Substitutions in a minibinder against a Brevibacterium McjB domain

We start with a 92-residue helical minibinder resting against the microcin J25-processing protein McjB C-terminal domain-containing protein from Brevibacterium. All structures and changes in binding described here are computed, and none has been checked by experiment.

Target sequence: MLIQLTVRVASIIQRRDSARLRELLTTIACRARPAAYEETNAIKEQVLTASPECRGNDACLTRSITIALLCRLRGRWPSWCVGVSLTPPFTAHAWVEAEDRVVEDILLVGDYRTFYKVEAGRSSRSAARP

Starting binder: SDKELEEEFEREIEKMAAKMEKKYEKFKKKGEITEESMKEIYEMKEKFLKKVAEKYGGKITKKNKKFFEELVGELHWLFAEMMLENKDVFFR

Folding the sequences together gives this model.
Amino acid sequence: MLIQLTVRVASIIQRRDSARLRELLTTIACRARPAAYEETNAIKEQVLTASPECRGNDACLTRSITIALLCRLRGRWPSWCVGVSLTPPFTAHAWVEAEDRVVEDILLVGDYRTFYKVEAGRSSRSAARP
Amino acid sequence: SDKELEEEFEREIEKMAAKMEKKYEKFKKKGEITEESMKEIYEMKEKFLKKVAEKYGGKITKKNKKFFEELVGELHWLFAEMMLENKDVFFR
Repeated sequence: MLIQLTVRVASIIQRRDSARLRELLTTIACRARPAAYEETNAIKEQVLTASPECRGNDACLTRSITIALLCRLRGRWPSWCVGVSLTPPFTAHAWVEAEDRVVEDILLVGDYRTFYKVEAGRSSRSAARP
Repeated sequence: SDKELEEEFEREIEKMAAKMEKKYEKFKKKGEITEESMKEIYEMKEKFLKKVAEKYGGKITKKNKKFFEELVGELHWLFAEMMLENKDVFFR
């Protein structure tokens, strides 16, 4: 099944060190247009339904990468974000945003500071009239 | 002078960053990057920042506030990089 295969790919990709993961996702995103919020949220819900692994408390890397890759298969890319909590308990989190809205399936705990984002490389639309 | 103050502060920040990196590398070589070991580094950083606030707080002006905040931020950024190198420990 496409979702299950994509989860497997994401679980392998996320094992890379942070710098290589960032570079790989940047490359994948460079030819994509930004994803819409409603579509990204629908894909998130499909992933959570289809994958027990992605429902786990420590699955944020696999989950967020799976969602982004499924968007990429449709020519889109959400903002793939990494943030950290710098006070105990020390946590890092990965999530996706679309249209400047967090597409989140769990409540973020603590004060996360965004460390970096991997954005779609192409504009969402051609030049528009003012 | 403001220039002398900023150079002194920068040297102190660099010394603390080096201490943090040295302690991190010691834990890393032992395979001991955990919540507990990172808490030791965190407490080193926070104790230093308290001392800095006491020493420099009355010397911070509207003109130099951003400089001090950016250098303090470098220590926080360094700690974040250590966390991100250890994804299996800190990602939830």

The binder's second helix meets a target loop, with Glu35, Met38 and Tyr42 gathered around the target's Phe90. Its third helix lies across the target's Val84 and Phe115, and its C-terminal tail runs alongside the target strand that carries Ala92. Both chains have a Phe90, so we will keep track of whose is whose. Each step modifies the parent, meaning the best design so far, and is compared with it.

1. We begin at the binder's last residue, with Arg92Ala. The arginine touches the target's Thr91, pairs backbone to backbone with target Ala92, and hydrogen-bonds through its own backbone to target His93. Predicted affinity falls. The alanine keeps only the backbone pairing, which suggests that a longer side chain helps seat the end of the tail. The parent stays.

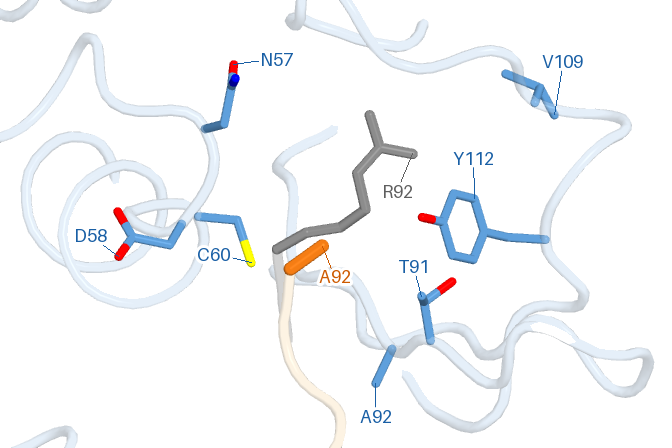
Arg92Ala near target Asp58, Thr91 and Ala92, with the old side chain in gray, the new one in orange and target residues in blue. These views use one predicted model apiece and draw its polar contacts as dashes; the discussion ignores those that don't recur across predictions.

2. Next comes Phe90Trp in the binder's tail, where the phenylalanine lies against the target's Phe90 and pairs its backbone with target Ala92. This design is predicted to bind much worse. The tryptophan keeps those contacts and adds side-chain contact with target Thr91 and Ala92, but its neighbors rearrange. Binder Lys87 finds additional partners, while binder Phe91 leaves target Val82, Ala80 leaves target Val84, and Arg92 loses its backbone pairing. The larger ring probably fits only by disturbing the tail, and we keep phenylalanine.

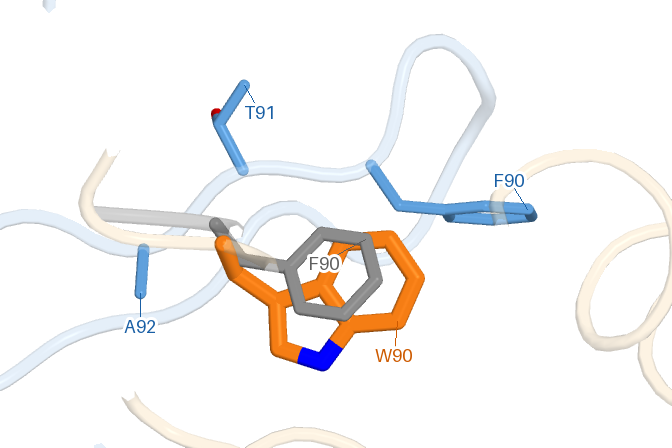
Phe90Trp beside the target's Phe90, Thr91 and Ala92.

3. His76Tyr changes a residue in the third helix that rests against the target's Leu86. Predicted affinity is essentially unchanged. Tyrosine touches the same leucine and nothing new, so either ring seems adequate here. The parent is retained.

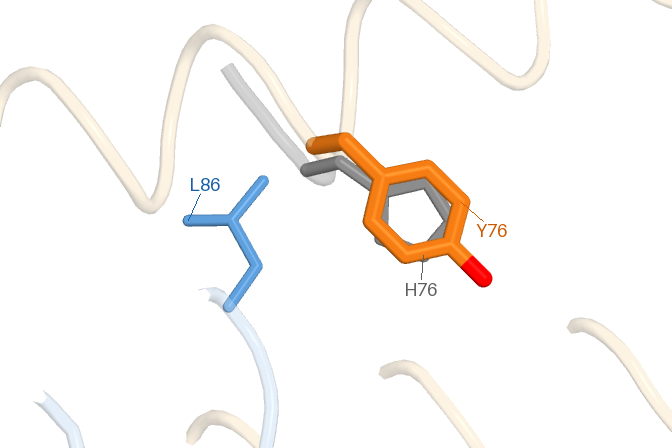
His76Tyr next to target Leu86.

4. Now we take Phe91Val and Arg92Tyr together. Binder Phe91 nestles among the target's Cys60, Leu61, Val82, Ala92 and His93, while Arg92 meets target Thr91, Ala92 and His93. Predicted affinity is lower. Tyrosine preserves the arginine's contacts, but valine reaches only Leu61. An underfilled hydrophobic pocket is the likelier cause, though the pair cannot prove it. Neither substitution is kept.

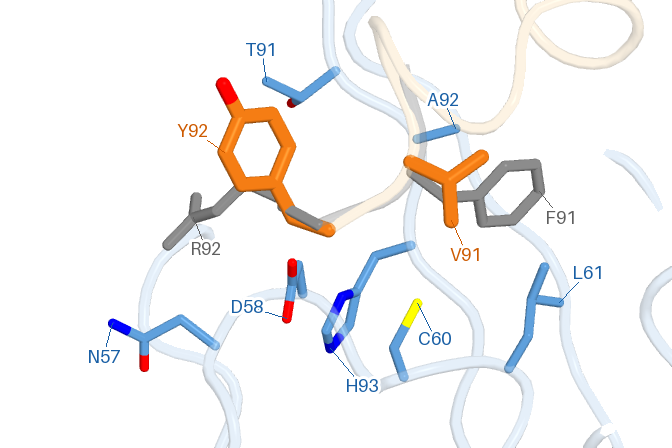
Arg92Tyr and Phe91Val near target Cys60, Leu61, Thr91, Ala92 and His93.

5. This step combines Glu35Asp and Leu84Asn. Glu35 touches the target's Pro89 and Phe90 and hydrogen-bonds to the backbone of the latter. Leu84, in the third helix, contacts target Val82, Val84 and Phe115, and its backbone bonds to target Ser18. Predicted affinity falls steeply. The binder shifts, leaving aspartate only grazing target Phe90 and asparagine touching just Phe115. Binder Trp77 and Glu81 come away from Phe115, although Lys87 and Asp88 gain contacts. A shortened reach at 35 and a polar group on a greasy patch could each contribute. We stay with the parent.

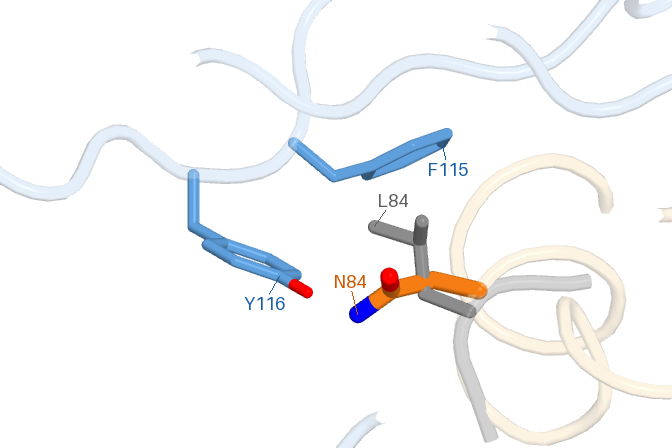
Leu84Asn near target Phe115 and Tyr116, with the old binder laid onto the new pose.

6. Here the substitutions are Leu84Phe and Phe91Leu. The old leucine covers the target's Val82, Val84 and Phe115, and the old phenylalanine occupies the pocket by target Cys60 and Leu61. The result is a much lower predicted affinity. Phe84 extends to target Ser18 and Tyr116, but loses target Val84 and the hydrogen bond to Ser18. Leu91 no longer reaches target Val82 or His93. One site may be overfilled and the other underfilled, in proportions we cannot separate. Both changes are dropped.

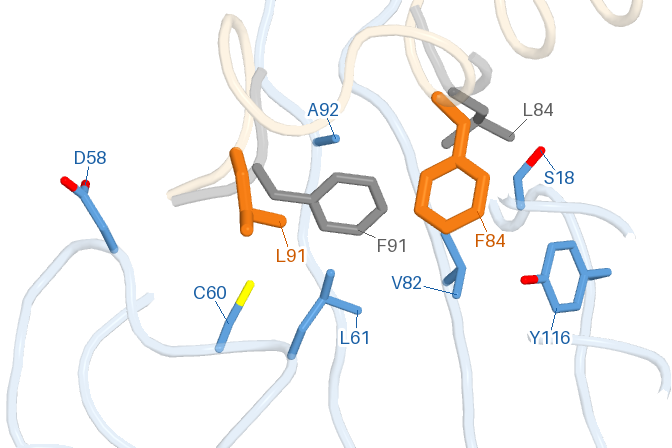
Phe91Leu and Leu84Phe among target Ser18, Cys60, Leu61, Val82, Ala92 and Tyr116.

7. In the second helix, we make Glu35Val and Tyr42Leu. Glu35 holds the target loop at Pro89 and Phe90, and Tyr42 spans target Thr87, Pro88 and Phe90. The pair is predicted to bind far worse. Each new side chain touches only target Phe90, the hydrogen bond from position 35 is gone, and binder Met38 loses its contact too. Together, these shorter, nonpolar residues seem to loosen the hold on the loop. The parent stands.

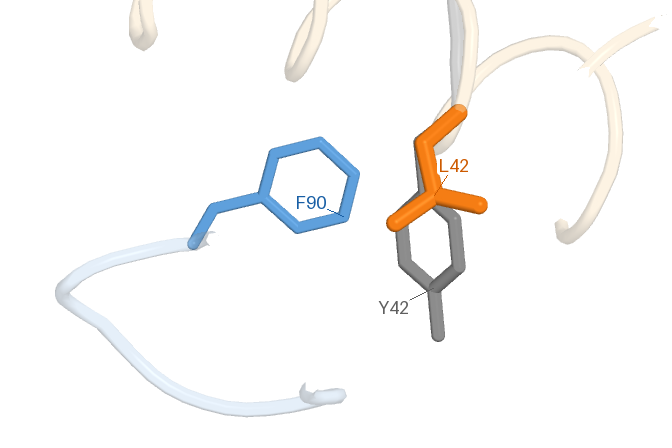
Tyr42Leu beside target Phe90, with the old binder laid onto the new pose.

8. Met83Arg replaces a third-helix residue tucked among the target's Val84, Phe90 and Thr91. Predicted affinity falls sharply. The modelled placement of the binder becomes unreliable, so we cannot interpret its new contacts. Plausibly, this largely nonpolar site cannot compensate a charged group for the water it gives up. Methionine remains.

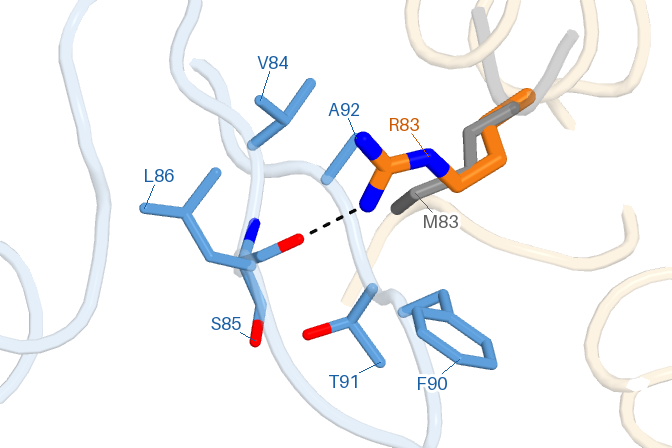
Met83Arg near target Val84, Phe90 and Thr91.

9. We turn to Trp77Asn with Met83Leu. Trp77 leans on the target's Phe115, and Met83 touches target Val84, Phe90 and Thr91. Predicted affinity holds roughly steady. Asparagine still meets Phe115, leucine keeps only target Phe90, and binder Ala80 loses target Val84. Unless the changes offset each other, the large ring at 77 is dispensable and position 83 tolerates another hydrophobic residue. With no gain, the parent continues.

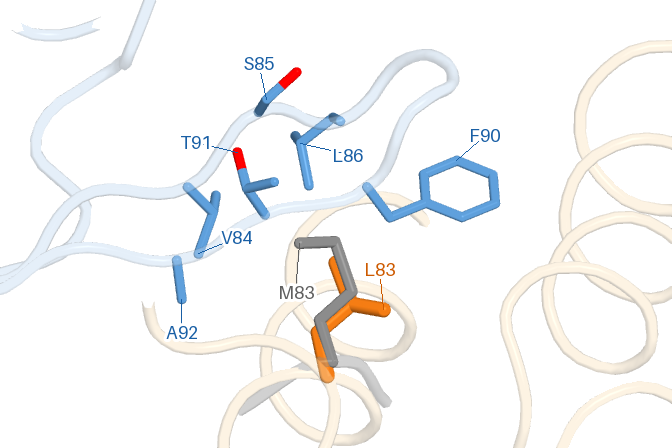
Met83Leu near target Val84, Phe90 and Thr91.

10. Glu85Gln comes paired with Lys87Phe. Glu85 only brushes the target's Ser18, while Lys87, just past the third helix, hydrogen-bonds to the backbone of target Arg16 and touches target Leu61. Predicted affinity is far lower. Glutamine makes no lasting contact, and phenylalanine lies against target Ser18, Val82 and Ala92 in place of the lysine's partners. Binder Ala80 loses its contacts and Arg92 its backbone pairing. I suspect that the ring, which cannot supply the lysine's hydrogen bond, displaces its neighbors, but it is not tested alone. We keep neither.

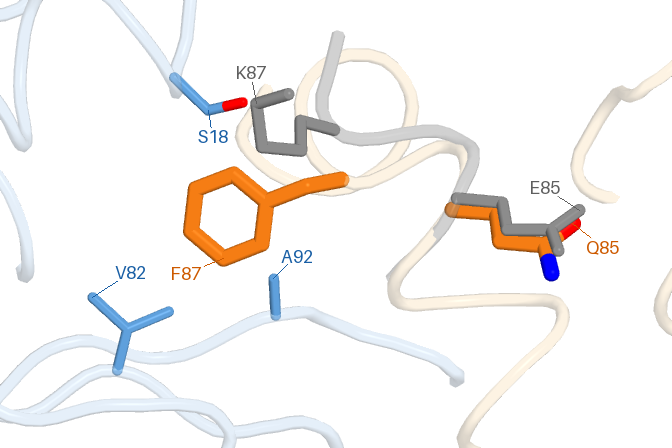
Lys87Phe and Glu85Gln near target Ser18, Val82 and Ala92, with the old binder laid onto the new pose.

11. Tyr42Thr alters just the ring that spans the target's Thr87, Pro88 and Phe90. The design is predicted to bind much worse. Threonine reaches only target Phe90, and the third helix resettles, gaining some contacts while binder Leu84 loses its hydrogen bond to target Ser18 and Glu81 leaves target Phe115. Like leucine in step 7, threonine appears too small to cover the loop. Tyrosine stays.

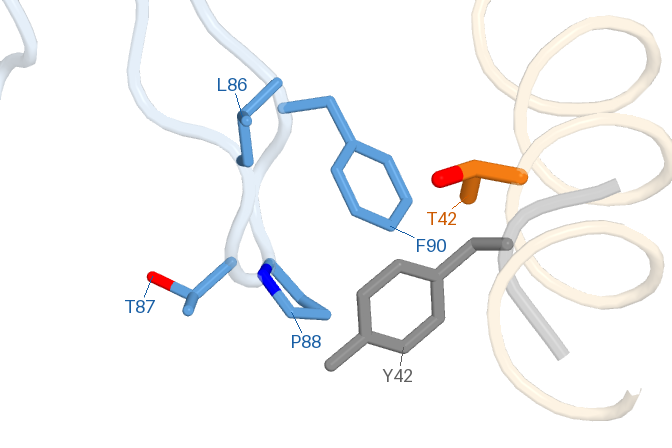
Tyr42Thr beside target Leu86, Thr87, Pro88 and Phe90.

12. With Glu35Gln, we revisit the residue that touches the target's Pro89 and Phe90 and bonds to the Phe90 backbone. Predicted affinity rises. Glutamine makes the same contacts, so these alone do not explain the gain. It has glutamate's reach, which aspartate and valine lack, and its neutral amide may be easier to bury against the loop. This design becomes the parent.

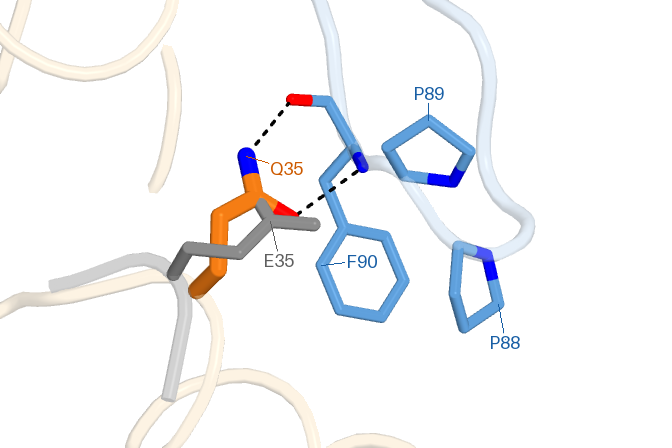
Glu35Gln beside target Pro88, Pro89 and Phe90.

13. Onto that parent go Asp2Glu and Leu84Val. Asp2, in the first helix, has no lasting contact with the target. Leu84 here touches target Val82 and Val84, with its backbone bonded to target Ser18. Predicted affinity is higher. Glu2 also stays clear of the target. The binder's new valine keeps the Ser18 bond and meets target Phe115 in place of the target's valines, while Gln35 loses target Pro89. A compact hydrophobic residue may seat the helix better than the polar asparagine or bulky phenylalanine tried earlier, though the gain belongs to the pair. Both substitutions are carried forward.

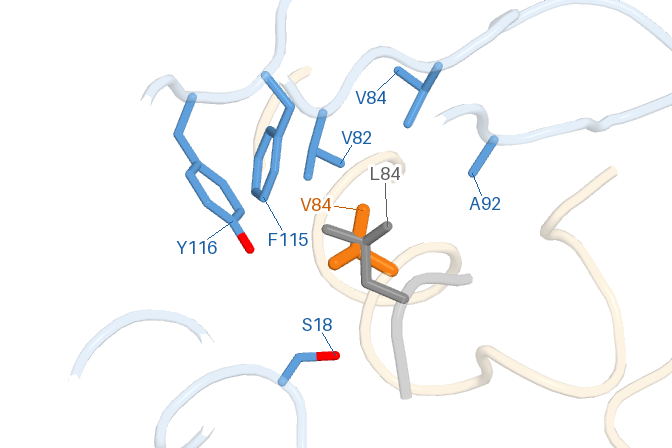
Leu84Val near target Ser18, Val82, Val84 and Phe115.

14. Next are Glu25Asn and Lys39Leu. Glu25, in the first helix, makes no persistent target contact, and Lys39, in the second, only skims the target's Phe90. Predicted affinity hardly moves. Asparagine remains away from the interface, while leucine settles against target Phe90, apparently to little benefit. The parent is unchanged.

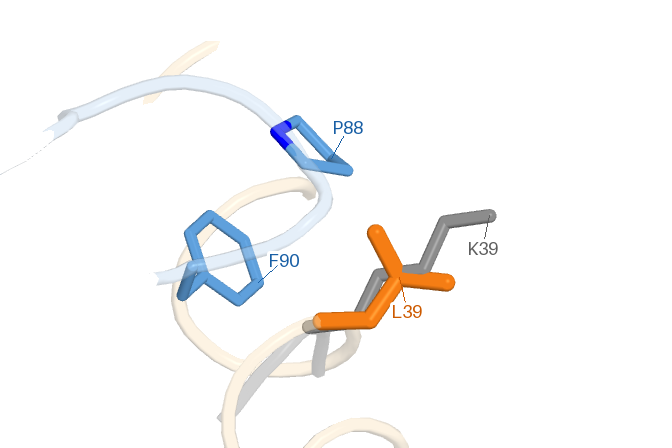
Lys39Leu, made together with Glu25Asn, near target Pro88 and Phe90.

15. This time Lys39Leu accompanies Glu70Arg. Lys39 grazes the target's Phe90, and Glu70, in the third helix, has no regular partner on the target. The design is predicted to bind about as well as the parent. Leucine again meets target Phe90, and the charge reversal at 70 probably lies outside the interface. Neither is adopted.

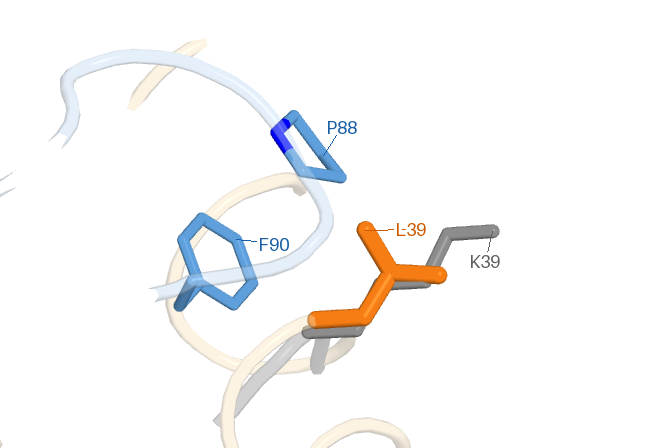
Lys39Leu, made together with Glu70Arg, near target Pro88 and Phe90.

16. We also take Lys39Leu alone, replacing the lysine at the edge of the target's Phe90. Predicted affinity stays about level. Leucine contacts that ring, and binder Arg92 picks up target Thr91. Perhaps the ring is already so well covered that another neighbor adds little. This also suggests that the companion substitutions in steps 14 and 15 mask no benefit. We keep the parent.

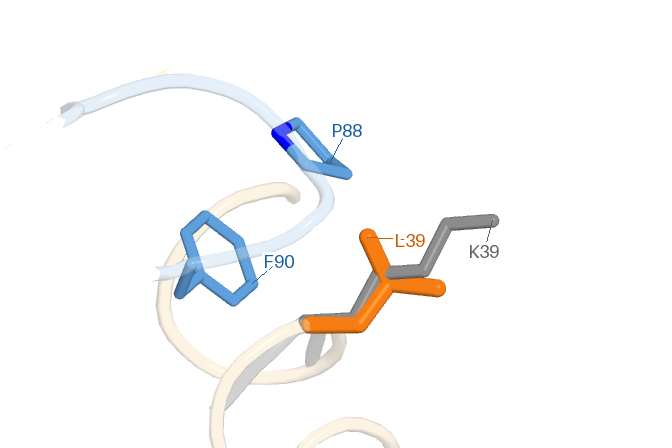
Lys39Leu on its own, near target Pro88 and Phe90.

The best design overall comes from step 13 and carries Asp2Glu, Glu35Gln and Leu84Val. It is predicted to bind better than the start, with a confidently modelled interface in which binder Arg92 also forms a salt bridge to target Asp58.

Final binder: SEKELEEEFEREIEKMAAKMEKKYEKFKKKGEITQESMKEIYEMKEKFLKKVAEKYGGKITKKNKKFFEELVGELHWLFAEMMVENKDVFFR

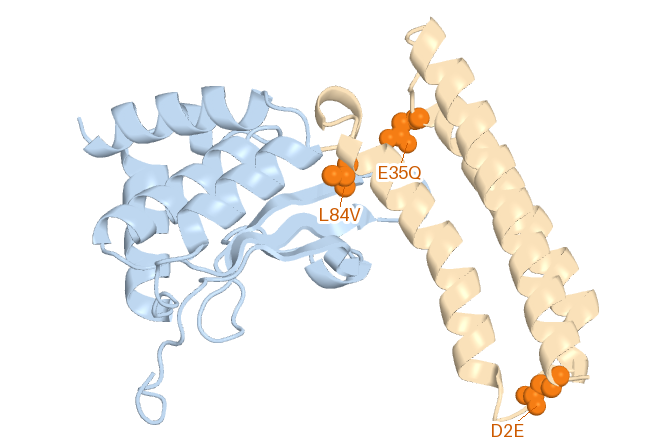
The whole final complex, with the target in pale blue, the binder in pale orange and the side chains that differ from the start as orange spheres.

So what does this target want? Around its Phe90 loop, the predictions favor a long, neutral hydrogen-bonding residue at binder position 35 and a broad ring at 42, here glutamine and tyrosine, supported by Met38 and Phe79. Along the third helix, they favor an uncharged hydrophobic residue at 83 and, on the evidence of paired substitutions, a compact one at 84. In the tail, they favor phenylalanine at 90 and a long side chain at 92, with the backbone paired to target Ala92. Paired substitutions also support keeping Lys87 and a pocket-filling Phe91. Positions 39, 76 and probably 77 are more forgiving.

The predictions argue against shrinking positions 35, 42, 91 or 92, putting arginine at 83, and adding large rings at 84, 87 or 90. An extra contact does not guarantee higher predicted affinity, especially when it comes at the expense of its neighbors.